Mutations of a minibinder designed against archease

The target was archease from Acidobacteriota, a member of a protein family known for assisting RNA ligation. The site combined the face of a helix with neighbouring strands and loops, and was approached by a 70-residue helical binder. All structures and binding effects given here are computed estimates that would need experimental confirmation.

Target sequence: MRRLLDHTADLRAEIEAPDLDALHAEAAALVRETLVGDSPVAGRVERRLAREGEDDAERFFRFVRELVYLFDAEGFLPSSARIEGDEVVVAGERFEPARHVAERQVKALTRHRFRFESGPGGARAELVFDL

Starting binder sequence: NALLRRIFAYLEKEYYSDENFPEKYPEVAKAYEKYKDRAEKGEYGSFTDDEVRELYFLYNDLRIEKKRAQ

Structure prediction before any mutation:
């Protein structure tokens, strides 16, 4: 489940999933939808991203931050993600105007109002993108 | 290289607009001083992925801090 929360200068979103691995997939979908809406994104290439951070919350924050960076730096659009050990494997493809319609520019993921929970009942996060 | 040009344009403006910038933002100031000569020469192709990531995250953190201080 993904839901946008109203804010005039930023985009605030909430995601939830049955577990931490599925939450990474929801985060990849959120970034994709924010950038290109419902444009189809194929899993043409894979990227392996190190899981860096002292706890799951920081590792998750840095994962989403890295996805924003990869679009700004390389035009990479994620289609799916899964945890493999100390890495997140992200499938996706490069942005192409013939295949994708840019809907928003995302300048950064902010730590403001970032929230993260993960446990036996599921995983969820609140994220704020600076647009 | 549009990303790096945007980063350096912003950092240059901020660095020179506040005489106390190095005291307020020491990590950003240090990175700007380290890399500014390559940017002034237009050598954006010489930046490694790690260098671009360092600059990108420092640049974004600074922008967010200044936006929220307003």
């Amino acid at each position: 489940m993904r839901r946008l929360l109203d804010h005039t200068a930023d985009l605030r979103a909430e995601i939830e999933a049955p577990d931490l691995d599925a939450l990474h997939a929801e985060a990849a979908a959120l970034v994709r939808e924010t950038l290109v809406g419902d444009s189809p994104v194929a899993g043409r290439v894979e990227r392996r991203l190190a899981r860096e951070g002292e706890d799951d919350a920081e590792r998750f924050f840095r994962f989403v931050r890295e996805l924003v960076y990869l679009f700004d730096a390389e035009g990479f659009l994620p289609s799916s993600a899964r945890i493999e050990g100390d890495e997140v494997v992200v499938a996706g493809e490069r942005f192409e105007p013939a295949r994708h319609v840019a809907e928003r520019q995302v300048k950064a993921l902010t730590r403001h109002r970032f929230r993260f929970e993960s446990g036996p009942g599921g995983a969820r996060a609140e994220l704020v993108f600076d647009l | 290289n549009a990303l790096l040009r945007r980063i350096f344009a912003y950092l240059e403006k901020e660095y020179y607009s506040d005489e106390n910038f190095p005291e307020k933002y020491p990590e950003v100031a240090k990175a700007y001083e380290k890399y500014k000569d390559r940017a002034e020469k237009g050598e954006y192709g010489s930046f490694t992925d790690d260098e671009v990531r360092e600059l990108y995250f420092l640049y974004n953190d600074l922008r967010i801090e200044k936006k929220r201080a307003q």

The helical part of the site included target R65, E66, Y69, D72 and A73, and the strands and loops presented target D10, K107, A108, T110, H112 and D130. The binder engaged these mainly through helix 3. Each mutant was built on the best design so far, the incumbent, and compared with it. Residues not marked as the target's belong to the binder.

1. Introduced into the binder, A2R/R68L gave a predicted affinity that was improved. In helix 1, A2 had made no stable contact, whereas R2 grazed target D72. Near the end of helix 3, L68 lay against target H112 as R68 had, so this contact needed no charge. L3 lost its contact with target D72, and R63 its hydrogen bond to the backbone of target K107. Either mutation could have supplied the gain, and both were carried forward.

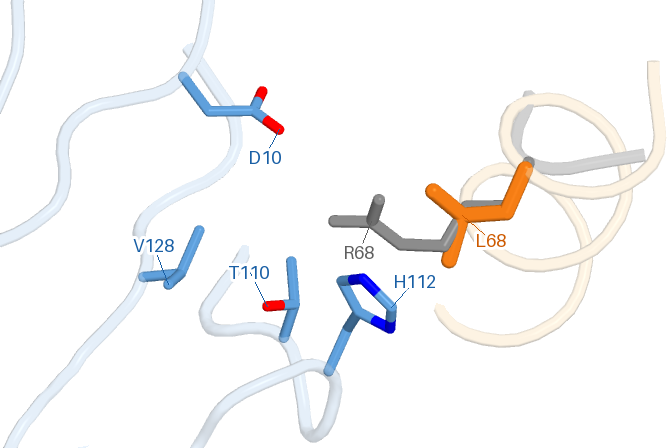
R68L near target D10, T110, H112 and V128, with the old side chain in gray, the new one in orange and target residues in blue. These views use one predicted model apiece and draw its polar contacts as dashes; the discussion ignores those that don't recur across predictions.

2. After K67Y, the predicted affinity for the target was much lower. K67, in helix 3, had formed salt bridges with target D10 and D130, and the mutant had no reliable bound pose. A neutral ring probably could not replace a positive charge between two carboxylates. K67 was retained.

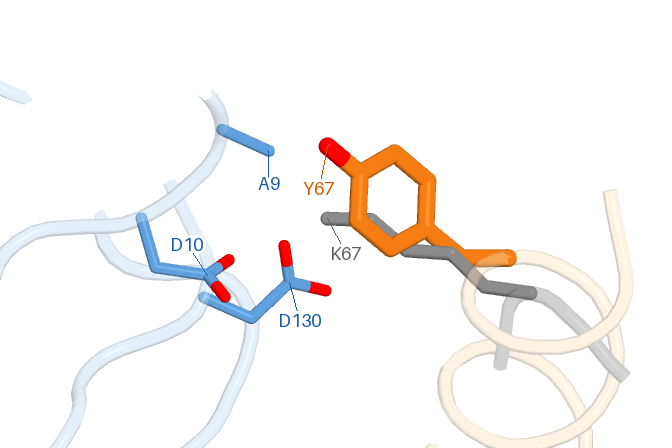
K67Y beside target A9, D10 and D130.

3. Against the incumbent, R53Y likely lost on binding by a wide margin in the model. R53, in helix 3, had paired with target E66 while resting on target Y69. The mutant could not be placed with confidence, plausibly because tyrosine removed the salt bridge, and it was discarded.

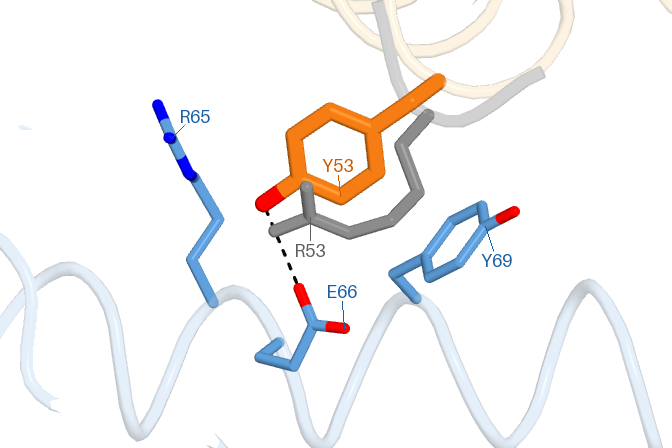
R53Y beside target R65, E66 and Y69.

4. In the binder, Y56K gave a computed affinity that was severely compromised. Y56, in helix 3, had packed against target Y69 and D72 and hydrogen-bonded to target D72 and the backbone of target K107. No dependable complex emerged with lysine, suggesting that a charge suited to the nearby aspartate was no substitute for the ring and its hydroxyl. Y56 stayed.

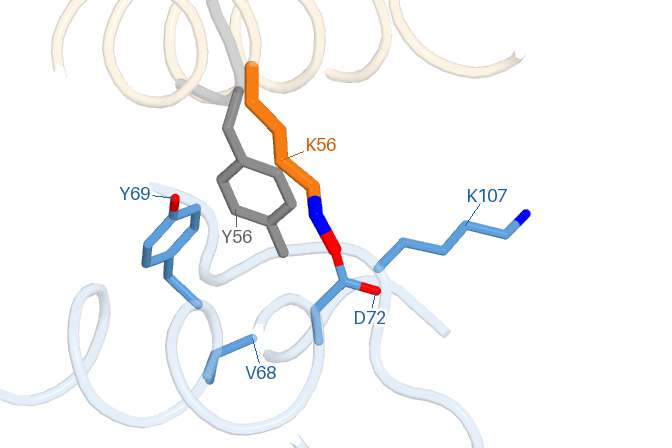
Y56K among target V68, Y69, D72 and K107.

5. After I64Y, the predicted affinity was higher. I64, in helix 3, had touched only target T110. Y64 spread across target D10, T110, H112 and D130 and hydrogen-bonded to target D10, so the longer, polar-tipped side chain appeared to fill this patch better. R63 lost its salt bridge with target D130, but also an unfavorable proximity to the like charge of target K107. This mutant became the incumbent.

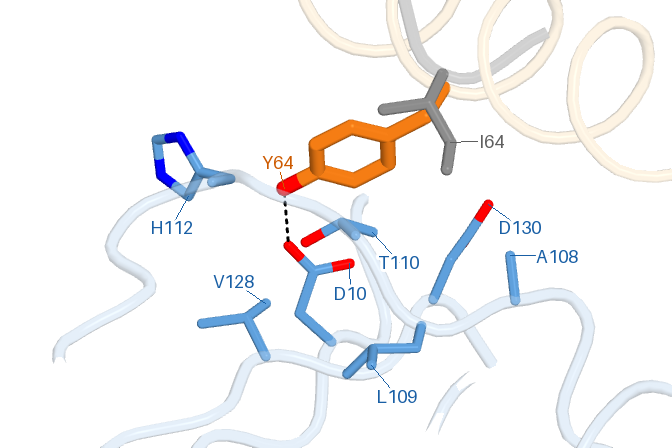
I64Y against target D10, T110, H112 and D130.

6. Compared with the incumbent, N1H/A31V likely won on binding in the model. Neither position 1, at the N terminus, nor position 31, in helix 2, contacted the target persistently before or after. The contacts did not explain the gain, but both mutations were carried forward.

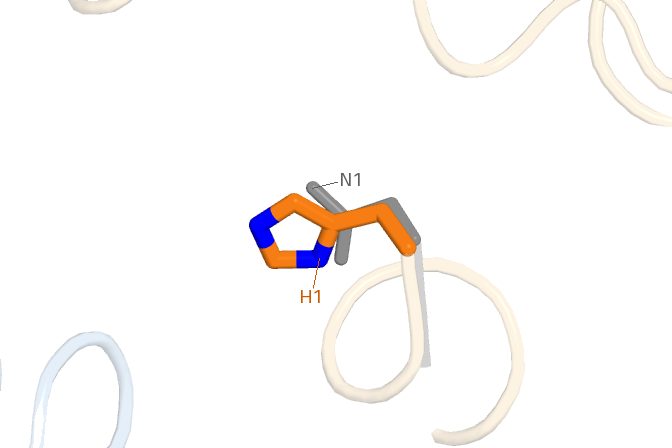
N1H, with no target residue near enough to draw.

7. Introduced into the binder, R53K gave a predicted affinity that was compromised. K53 preserved the salt bridge with target E66 and the contact with target Y69, but lacked arginine's additional packing against target E66. Read with mutant 3, this suggested that both the charge and the broad guanidinium group mattered. R53 was retained.

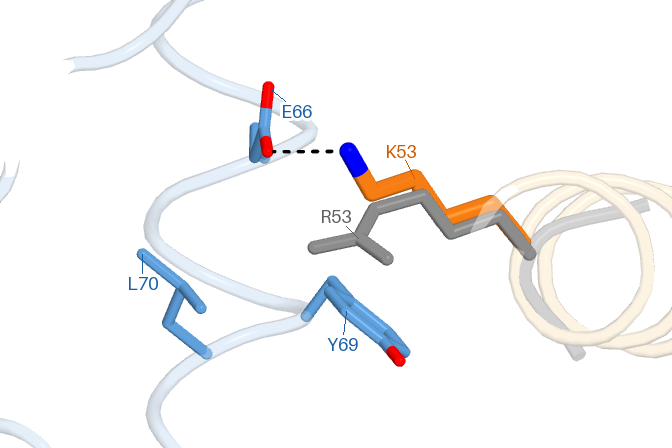
R53K beside target E66, Y69 and L70.

8. After K13E/K36R, the computed affinity was about the same. Both positions, in helices 1 and 2 respectively, remained away from the interface. K67 gained a contact with target T8, to no evident benefit, and the incumbent stood.

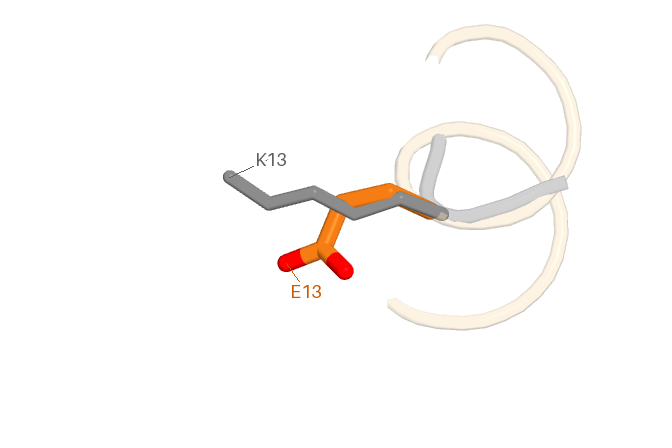
K13E, with no target residue in drawing range.

9. Against the incumbent, R2Y/F57Y was predicted to lose heavily on binding. Y2 gave up the faint contact of R2 with target D72. In helix 3, F57 had packed against target R65 and Y69, but Y57 kept only the first contact. N60 also lost its hydrogen bond to the backbone of target K107, although K67 reached target T8. The added hydroxyl may have displaced the ring at position 57, but the two mutations were not separated. Neither was kept.

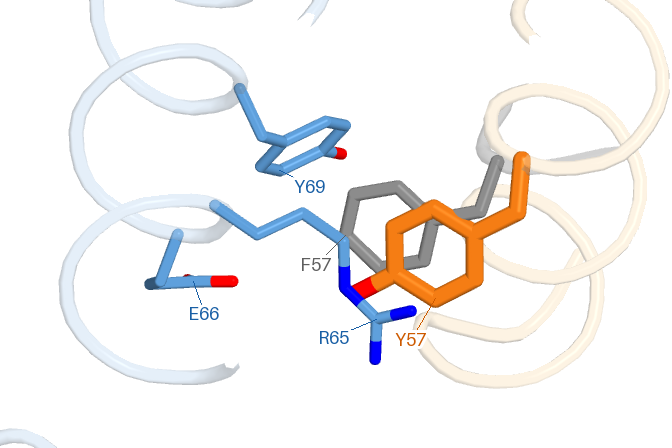
F57Y beside target R65, E66 and Y69.

10. Introduced alone, K36R gave a predicted affinity that was essentially conserved. This helix 2 position kept its charge and made no lasting target contact with either side chain. The incumbent was unchanged.

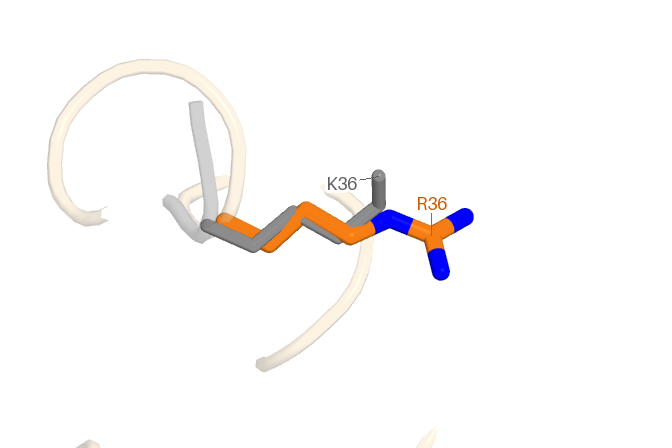
K36R, with no target residue close enough to show.

11. After Y16N/E65A, the modelled affinity was much the same. Position 16 in helix 1 and position 65 in helix 3 had no regular contact with the target before or after, which may explain why losing a ring and a charge was tolerated. The pair was not adopted.

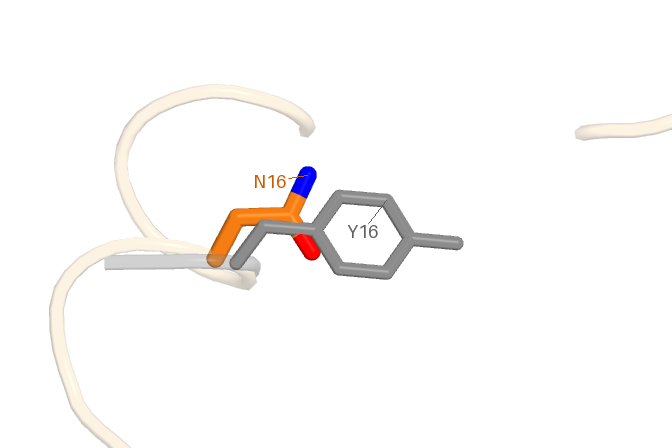
Y16N, with no target residue near enough to draw.

12. Against the incumbent, Y64I/L68Q likely lost on binding, by a large computed margin. Restoring isoleucine removed the hydrogen bond to target D10 and left position 64 touching only target T110. Q68 brushed target H112, whereas L68 had no stable contact in this incumbent. R63 regained its salt bridge with target D130 and its closeness to the like charge of target K107, whose backbone now bonded to Y56 instead of R63. The decline agreed with mutant 5, although L68Q may have contributed. Both mutations were dropped.

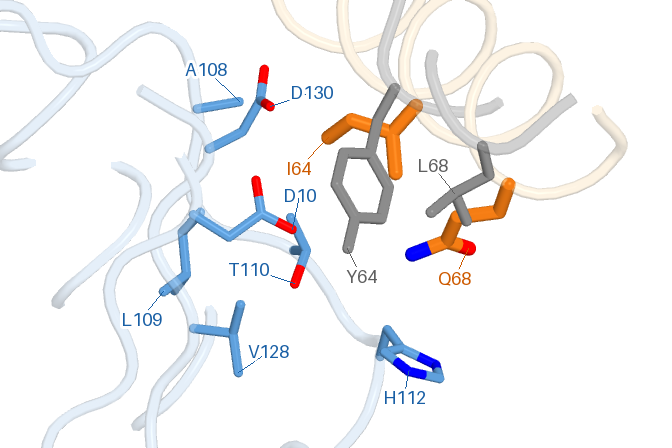
Y64I/L68Q near target D10, T110, H112 and D130.

13. Introduced into the binder, K13E/Y59A/E65A gave a predicted affinity that was improved. None of these positions, 13 in helix 1 and 59 and 65 in helix 3, engaged the target before or after. Elsewhere, K67 reached target T8 and L68 settled against target H112, hinting at an indirect adjustment of the end of helix 3. K13E and E65A had appeared in neutral mutants, but Y59A was never tested alone and could not be given the credit. All three were carried forward.

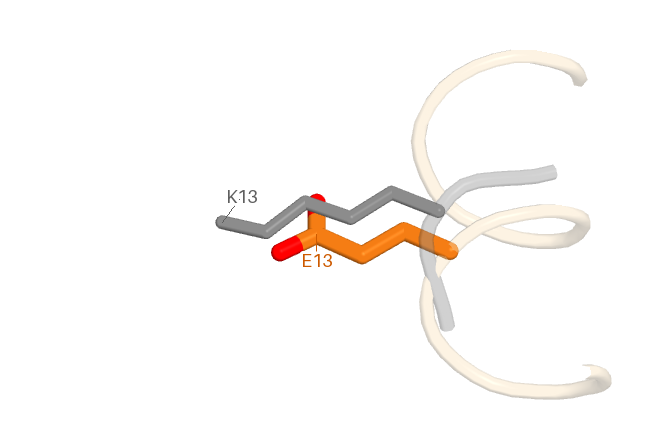
K13E, with no target residue in drawing range.

14. After L3H, the predicted affinity was lower. L3, in helix 1, had packed against target Y69 and A73, whereas H3 lay against target D72. The salt bridge from R6 to target D72 disappeared, as did the contacts of V52 with target Y69 and K67 with target T8. A polar imidazole seemed a poorer match than leucine for this nonpolar patch, and L3 stayed.

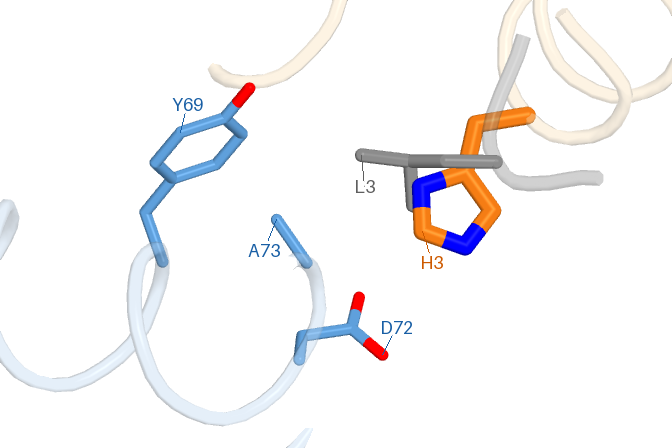
L3H beside target Y69, D72 and A73.

15. Compared with the incumbent, V52F/Y56K was predicted to lose badly on binding. In helix 3, F52 touched target Y69 as V52 had. K56 also touched it, and replaced tyrosine's packing and hydrogen bond to target D72 with a salt bridge. Meanwhile, L3 left target Y69 and A73, and R6 lost its pairing with target D72. Mutant 4 suggested that Y56K could account for the decline, leaving the effect of V52F unknown. Neither was kept.

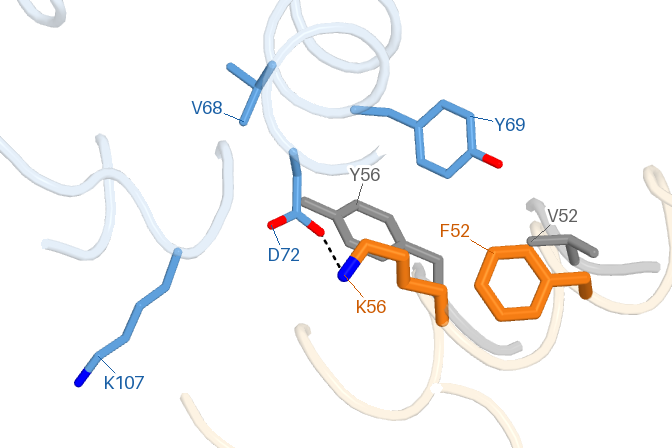
V52F/Y56K among target V68, Y69, D72 and K107.

16. In the binder, R53Y/K67Q gave a computed affinity that was severely compromised. The pair removed the charges that had bridged to target E66 (R53) and to target D10 and D130 (K67), and no credible pose was found. R53Y alone had been similarly damaging, so the cost of K67Q was unresolved. The incumbent stood.

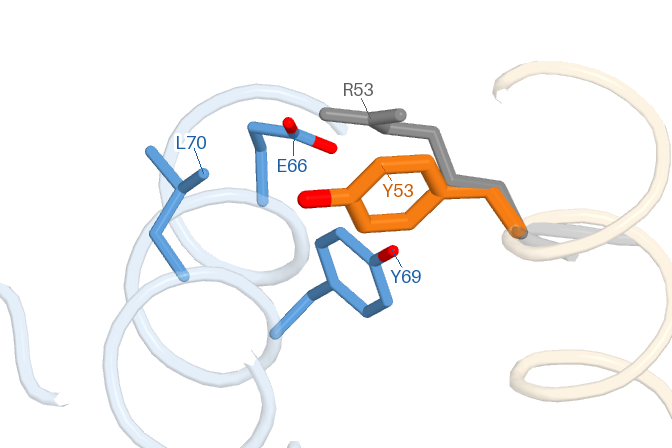
R53Y near target E66, Y69 and L70, with the mutant superposed on the earlier design's pose.

17. After N60Q/Y64I, the predicted affinity was far lower. In helix 3, Q60 kept asparagine's hydrogen bond to the backbone of target K107 and its contact with target A108. I64 touched target A108 and D130, but lost target D10, T110 and H112. L3 moved from target Y69 to target D72, V52 left target Y69, R53 packed less against target E66, and R63 approached the like charge of target K107. Loss of Y64 was a plausible cause, although the longer glutamine might also have shifted the helix. The mutant was discarded.

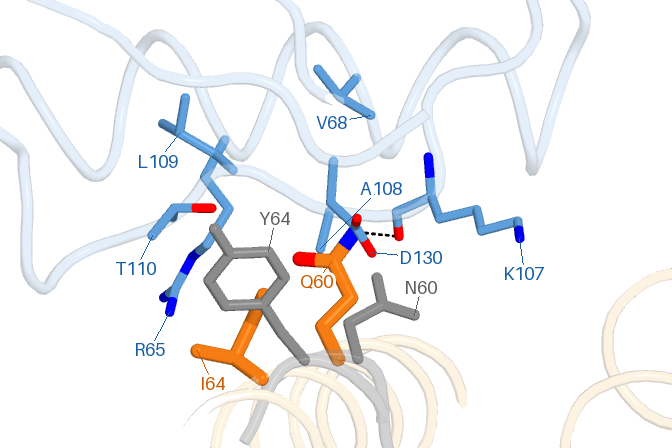
N60Q/Y64I near target K107, A108, T110 and D130.

The best design overall was mutant 13, which carried N1H/A2R/K13E/A31V/Y59A/I64Y/E65A/R68L. Its interface was modelled with confidence, and it was predicted to bind far better than the starting design.

Final binder sequence: HRLLRRIFAYLEEEYYSDENFPEKYPEVAKVYEKYKDRAEKGEYGSFTDDEVRELYFLANDLRYAKKLAQ

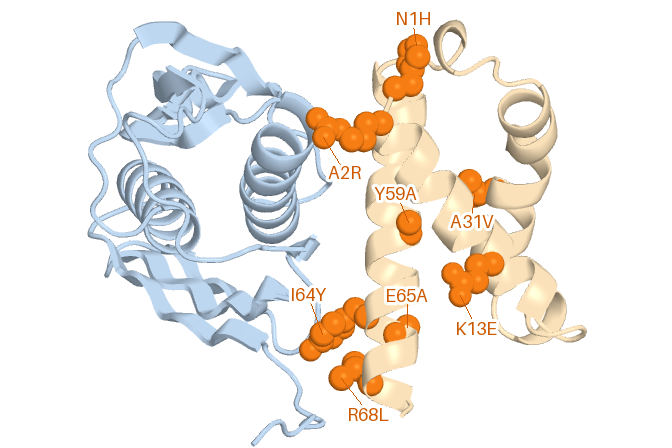
The final complex, with the target in pale blue, the binder in pale orange and side chains that differ from the start as orange spheres.

Overall, the predictions favored a binder that covered target Y69 with nonpolar and aromatic side chains while satisfying the surrounding carboxylates. On the target's helix, this meant leucine at binder position 3, tyrosine at 56 to pack and hydrogen-bond to target D72, and arginine at 53 for target E66. V52, F57 and the R6 salt bridge completed that patch, though none was tested alone. On the strands and loops, the predictions favored tyrosine at 64, spanning target D10, T110, H112 and D130, and lysine at 67 between the two aspartates, with N60 bonding to the backbone of target K107 and L68 resting on target H112. They disfavored tyrosine in place of the cations at 53 and 67, lysine at 53 or 56, histidine at 3 and the smaller isoleucine at 64. Mutations away from the interface were neutral or helpful in the model, for reasons the contacts left open.